Mutating a minibinder against a Treponema TatD hydrolase

The target is a TatD family hydrolase from Treponema: MFTDSHCHLRHISQKTAHFPLILKAMQEEKYPFIMDIGTDVGDFMPRYKAVADAWGTAGNVPDFIHFSAGLWPGRAAIEHRAEAMRMLETDIQAILKSGQSYSAVGECGIDRYWNHAGAAGTGTGDLAGEELLFLEQLALAERYGLAVIIHSRDGFEPTLRCIDEVGWHRGVIHCFSYGKKEAEAFLERGWYLSFPATITYADNAETASEIAELVRMVPDDRLLLETDAPYLAPQPVRREVNTPLNIPYTYRAASEYRHCSIEHLCSTVYRNCCRLFSVLHSQRF

The starting minibinder is: MDIVEYVNGLSPEQLKKFLKVLESFIFGDDDDDDDDDDDTKDFKKVISNLSDKDQDYLLWQLER

Predicted structure:
Amino acid sequence: MFTDSHCHLRHISQKTAHFPLILKAMQEEKYPFIMDIGTDVGDFMPRYKAVADAWGTAGNVPDFIHFSAGLWPGRAAIEHRAEAMRMLETDIQAILKSGQSYSAVGECGIDRYWNHAGAAGTGTGDLAGEELLFLEQLALAERYGLAVIIHSRDGFEPTLRCIDEVGWHRGVIHCFSYGKKEAEAFLERGWYLSFPATITYADNAETASEIAELVRMVPDDRLLLETDAPYLAPQPVRREVNTPLNIPYTYRAASEYRHCSIEHLCSTVYRNCCRLFSVLHSQRF
Amino acid sequence: MDIVEYVNGLSPEQLKKFLKVLESFIFGDDDDDDDDDDDTKDFKKVISNLSDKDQDYLLWQLER
């Protein structure tokens, strides 16, 4: 009964003909919670349709699959922020009207590895615009009472500054890639931290020890796990298109690092996802 | 090497080819290397110097 807090199901469907079988396998293995993550303007309906078509029941998705909507800090969304934000709010309203019990604003945030320089076909170089797009999504999430799913790479300080400026501390740092001091800063503010299969990537004892300490320091009530599929396949299957069916590798590594049973970890992550991503009541405006 | 600057220096035609080579490299669709032209050989060398995480990150970026 494995939970996956962050994956890109439509991207999986584009990389393998086995996508319908993958959905059926997750049902057979009794996966209780999968969060499919939006990244682009207007991508909710195409993502929902990709799942519904593969599921084979017209217009319906499995009950264990949930959807976010958000704008990754890409050039197009940054350059056309007002239109992108208007369309994002439309997608959020569509998700909530569809009767979904779980959602979030995201994936959004800061990527200074990609956006430090701009050119055609690459990052924007507009660092102020990147922060404005992120701030507006934080504010959107607060208005709707929704959790936030944050992408942050090489941008710890501007990420922390933006979340402090809005003051909406209900969310997760997905694919956490910073160190212990950065983890403490997010955890102090009440944020969840999520780890993908990169925690299986250590190739020496020193790196393994650092990963183990990082995973272990996160309190039970702030830990999430994810695949980020179709990307970041765990080390034993690195050359395959990743899917949520590979998340047991990540649970096994995390359970070893934390000195707990896999069953405890499955229960912990599921409860955390349900608590974090609930969308009840605040939608009555 | 700063891979973002490297990619910034590629023409649109080169970017399309780089993306195809990258996807094949990551997912193990390894055709006979002896048939590779000079551009493909150069692209494979650049890709092979990236970490597994950065190969996947770059693929996602260029597919957008």

All structures and binding outcomes here are computed predictions, and none has been measured.

Q: Binder I26 grazes target R238 and R239. D56, in the binder's fourth helix, lies against target Y231 and L232, hydrogen bonds to the L232 backbone and pairs with R238. Binder Q61 contacts target W72 and hydrogen bonds to W114. What does I26V+D56S+Q61A do?

A: It is predicted to be very damaging, with no reliable placement on the target. Serine lacks aspartate's charge and reach, a plausible cause, though any of the mutations could contribute.

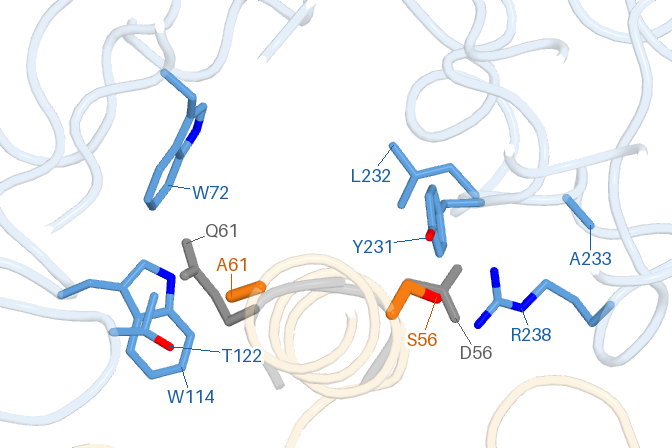
D56S and Q61A near target W72, W114, L232 and R238, with old side chains gray, new ones orange and target residues blue. The close-ups each come from a single predicted structure, whose polar contacts are dashed; a bond that most other predictions lack is treated as absent in the text.

Q: Binder D56 pairs with target R238, and the binder's terminal R64 with target D40. How does D56Q+R64T fare?

A: This mutant is expected to be a much weaker binder and has no convincing pose. Neither neutral replacement can form a salt bridge, which may explain the loss.

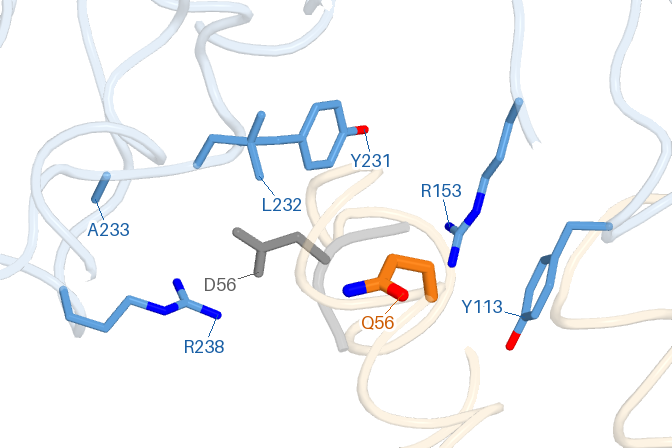
D56Q overlaid on the earlier pose, near target Y231, L232 and R238.

Q: V7, in the binder's first helix, brushes target T122, while binder W60 sits against target T39, W72 and Y231. What about V7L+W60F?

A: The pair is predicted to be tolerated but brings no gain, so the start remains the working design. L7 brushes target W114, and F60 keeps tryptophan's partners while adding H11. A smaller aromatic ring apparently suffices.

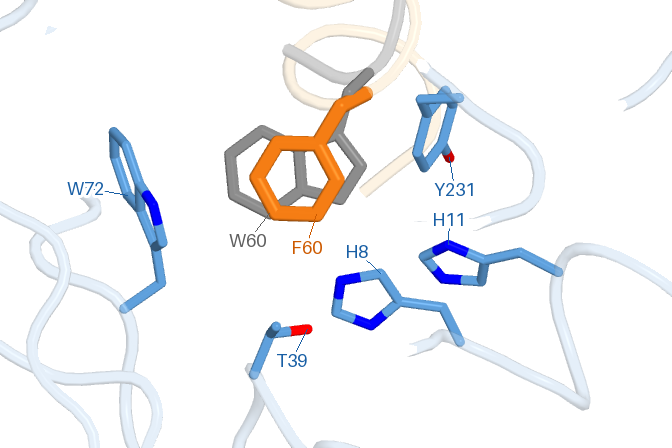
W60F among target H8, H11, T39, W72 and Y231.

Q: Binder W60 and Q61 both touch target W72, and Q61 hydrogen bonds to target W114. What happens with W60F+Q61A?

A: The modelled interaction gets stronger, and this becomes the working design. F60 again reaches target H11, A61 rests on W114, and binder R64 now hydrogen bonds to target H11 and T39. Smaller side chains may let the helix settle better, although neither mutation was tested alone.

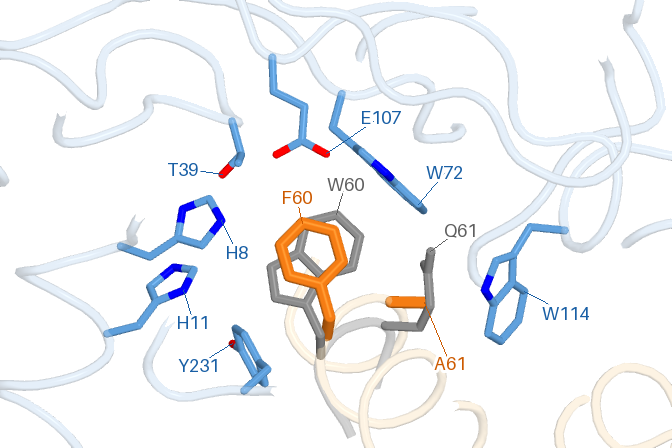
W60F and Q61A beside target H11, T39, W72, W114 and Y231.

Q: Binder K53 touches target T198 and L232. Binder R64 hydrogen bonds to target H11 and T39 and leans on W72. How does K53E+R64Q compare?

A: It is predicted to be advantageous, and both mutations are kept. E53 still touches T198, Q64 retains T39 and W72, and binder F60 gains target H8. Shedding positive charge may suit a surface carrying target R153 and R238, but the contacts do not settle the reason.

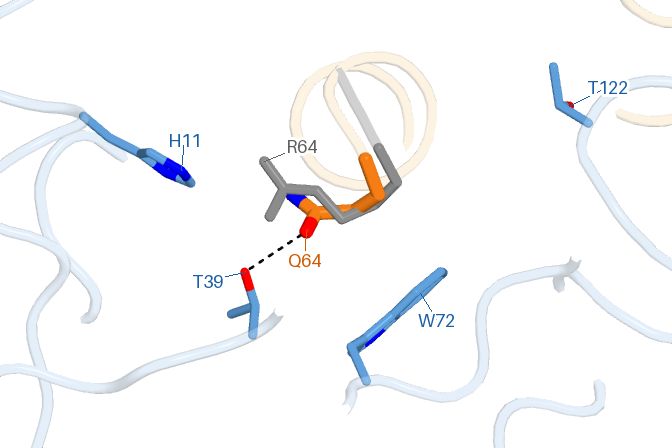
R64Q near target H11, T39 and W72.

Q: F25, in the binder's second helix, skims target R239. Binder D56 holds target L232 and R238, and binder L62 lies on target W114. What follows from F25V+D56N+L62D?

A: The combination is expected to hurt badly, and no dependable complex emerges. Asparagine keeps aspartate's shape without its charge, while D62 replaces a hydrophobic contact with an acid. Either could be costly, as could shrinking F25.

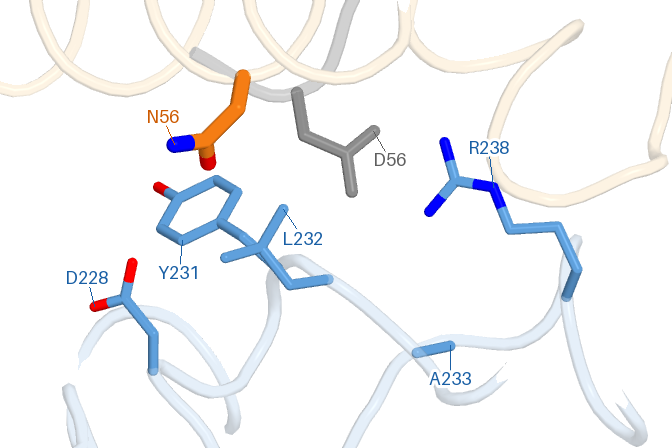
D56N overlaid on the earlier pose, near target Y231, L232 and R238.

Q: Binder F25 and I26 lie at the fringe, near target R239, while binder F60 nestles among target H8, H11, T39, W72 and Y231. What is the effect of F25N+I26Y+F60W?

A: It is predicted to be very harmful, leaving the binding pose uncertain. Tryptophan was accommodated at 60 in the starting design, so the other mutations are suspects, perhaps through disturbing the binder's own fold.

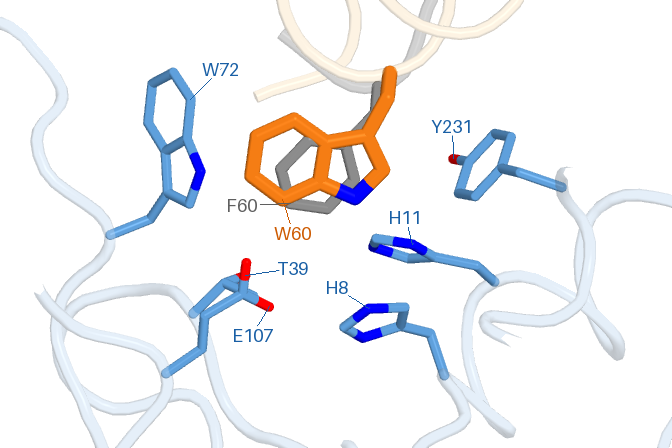
F60W among target H8, H11, T39, W72 and Y231.

Q: Binder F25 lightly touches target R239, and I26 both R238 and R239. How does F25Y+I26V turn out?

A: The modelled interaction is about unchanged, and the working design stays. Y25 makes a backbone hydrogen bond with R239, which V26 only grazes. Keeping an aromatic and an aliphatic residue here seems to preserve the arrangement.

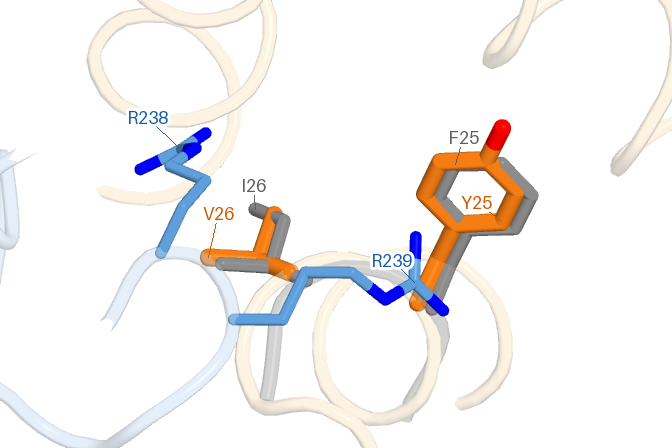
F25Y and I26V next to target R238 and R239.

Q: Binder D56 engages target Y231, L232 and R238, and binder L62 covers part of target W114. What does D56E+L62A do?

A: The modelled interaction gets much weaker. E56 keeps the L232 hydrogen bond and R238 salt bridge, but it and binder L59 both lose Y231. A62 no longer reaches W114 and just brushes target T122. Retaining the charge is apparently not enough when packing against these aromatic residues is lost.

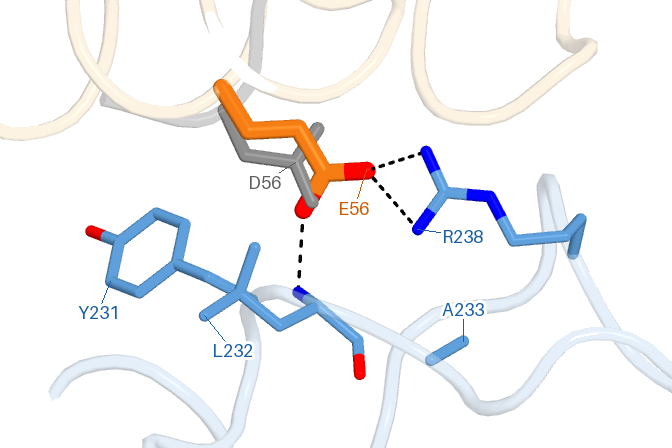
D56E beside target Y231, L232 and R238.

Q: Binder I26 skirts target R238 and R239, and binder A61 now touches target W72 and W114. What about I26V+A61V?

A: These mutations are predicted to be harmless but offer no advantage, and are not kept. V26 stays peripheral and V61 contacts both tryptophans, suggesting room for a slightly larger nonpolar group.

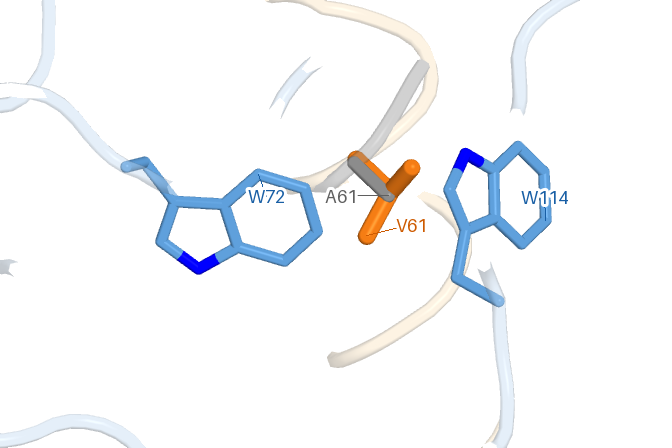
A61V with target W72 and W114.

Q: Binder F60 contacts target H8, H11, T39, W72 and Y231, and binder A61 meets target W72 and W114. How does F60Y+A61S fare?

A: This mutant is expected to be a weaker binder. Y60 hydrogen bonds to target E107 but loses H11 and T39, while S61 keeps both tryptophans. Burying hydroxyl groups may cost more than the new bond repays.

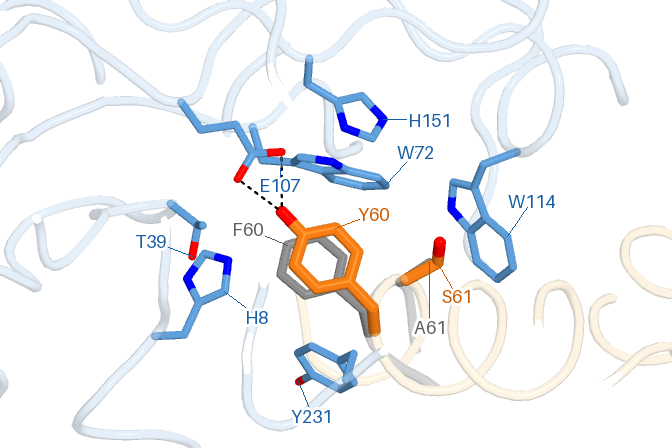
F60Y and A61S near target H8, W72, E107, W114 and Y231.

Q: Binder L15 has no lasting target contact, and binder F27 rests on target K15, E240 and V241. What happens with L15R+F27Y?

A: The pair is predicted to be tolerated, without displacing the working design. R15 skims target G121 and T122, and Y27 keeps phenylalanine's partners, so the ring probably matters more than the hydroxyl.

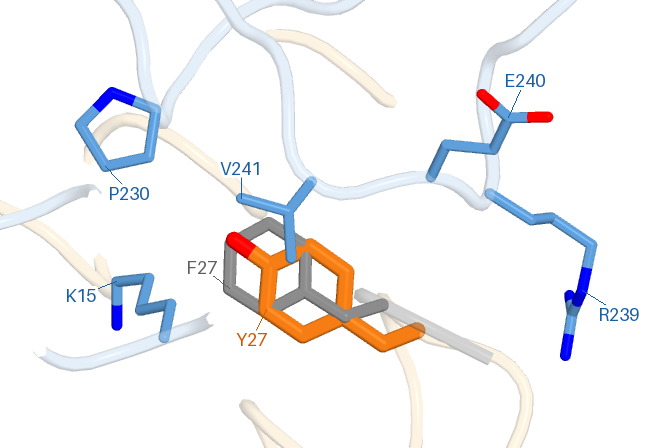
F27Y against target K15, E240 and V241.

Q: Binder F27 lies on target K15, E240 and V241. Binder D52 pairs with target R238 and R239, and binder Q64 contacts target T39 and W72. What follows from F27D+D52F+Q64S?

A: The set is expected to hurt severely, with no trustworthy docked arrangement. It puts an acid near E240, removes one beside the arginines and shortens the terminal side chain. Their separate costs are unknown.

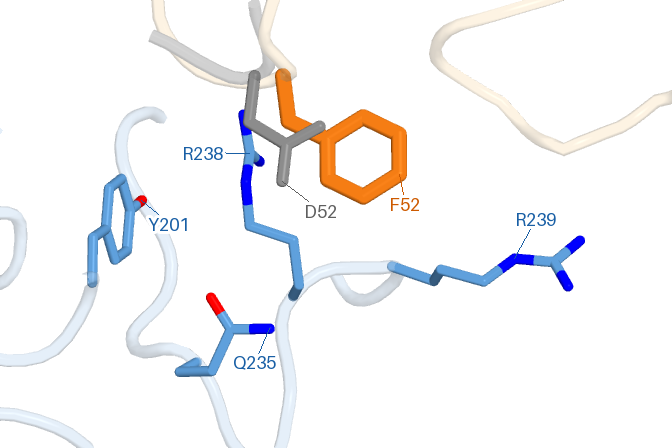
D52F near target Y201, Q235, R238 and R239.

Q: Binder D52 forms salt bridges with target R238 and R239, and binder F60 fills the pocket by target W72 and Y231. What does D52A+F60E do?

A: It is predicted to be highly damaging. A52 gives up the salt bridges and merely grazes R238. E60 keeps only Y231 from the earlier packing and approaches target E107 and D228. Repulsion among these acids probably compounds the lost attraction.

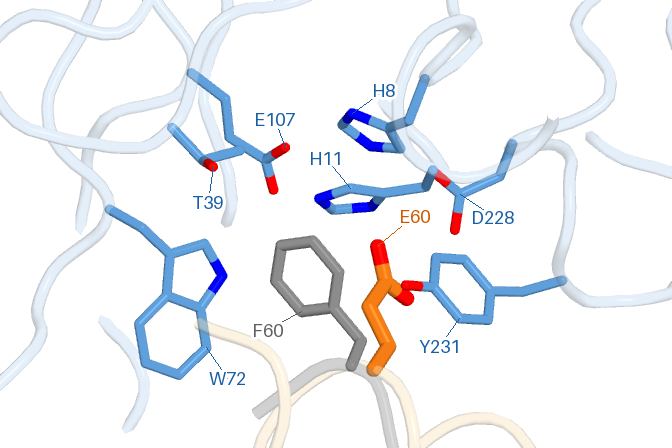
F60E near target E107, D228 and Y231.

Q: Binder D2 now only brushes target H116, as binder F25 does target R239. How does D2A+F25W compare?

A: The modelled interaction holds roughly level, and the working design stands. A2 loses steady contact, binder M1 moves against H116, and W25 remains marginal. Neither original side chain appears essential.

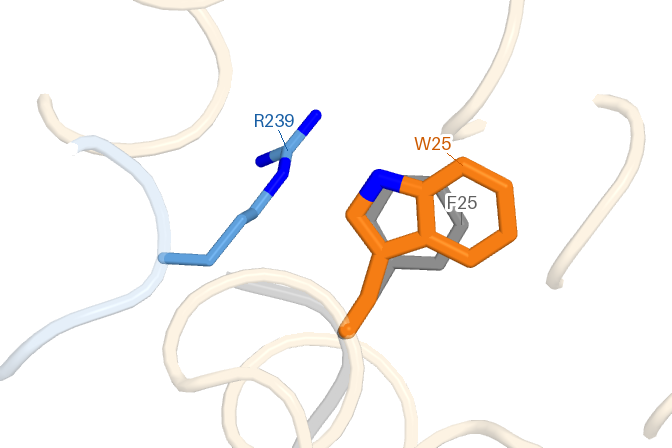
F25W beside target R239.

Q: Binder V7 and F25 make glancing contact with target T122 and R239, respectively, and binder D54 pairs with target R153. What is the effect of V7L+F25Y+D54E?

A: It is predicted to be helpful, and all the mutations are kept. E54 hydrogen bonds to target Y113, while binder E53 leaves target T198 to take over the R153 salt bridge. L7 and Y25 touch the target only lightly, and binder D56 loses target Y231. The rearranged polar contacts may explain the gain, but D54E was not tested alone.

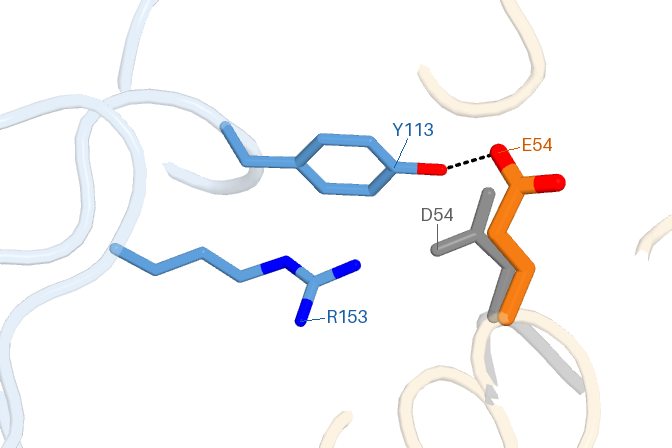
D54E with target Y113 and R153.

The best design overall carries V7L+F25Y+K53E+D54E+W60F+Q61A+R64Q. It has a confidently modelled interface and is predicted to bind far better than the start: MDIVEYLNGLSPEQLKKFLKVLESYIFGDDDDDDDDDDDTKDFKKVISNLSDEEQDYLLFALEQ

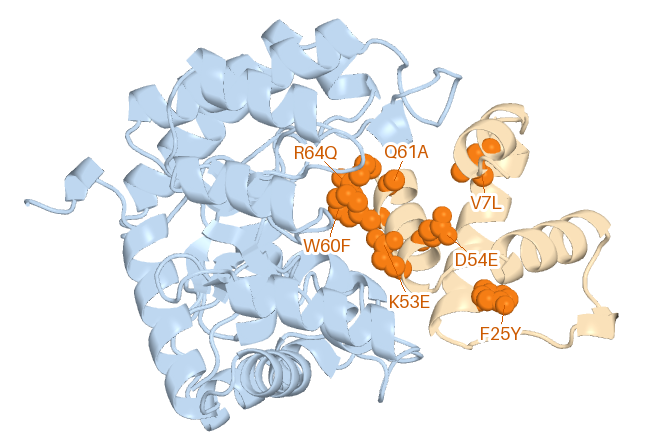
The final complex, with the target pale blue, the binder pale orange and side chains that differ from the start as orange spheres.

The predictions favor an interface carried by the binder's fourth helix, with acids at one end and hydrophobic packing toward the other. Binder D52 and D56 face target R238, E53 meets R153, and E54 bonds to Y113. Every mutant that replaced D52 or D56 fared much worse, though each carried other mutations too. Binder Y57, L59 and E63 also contact the target but were never varied.

Against target W72, W114 and Y231, the models favor phenylalanine at binder position 60, a small nonpolar residue at 61 and leucine at 62, with glutamine at 64 reaching target T39. An aromatic ring suits binder positions 25 and 27, and isoleucine or valine suits 26. The changes to avoid, on these predictions, are removing the acids that face the target's arginines, trimming L62, and putting hydroxyls or negative charge into the aromatic patch, especially an acid near target E107 and D228.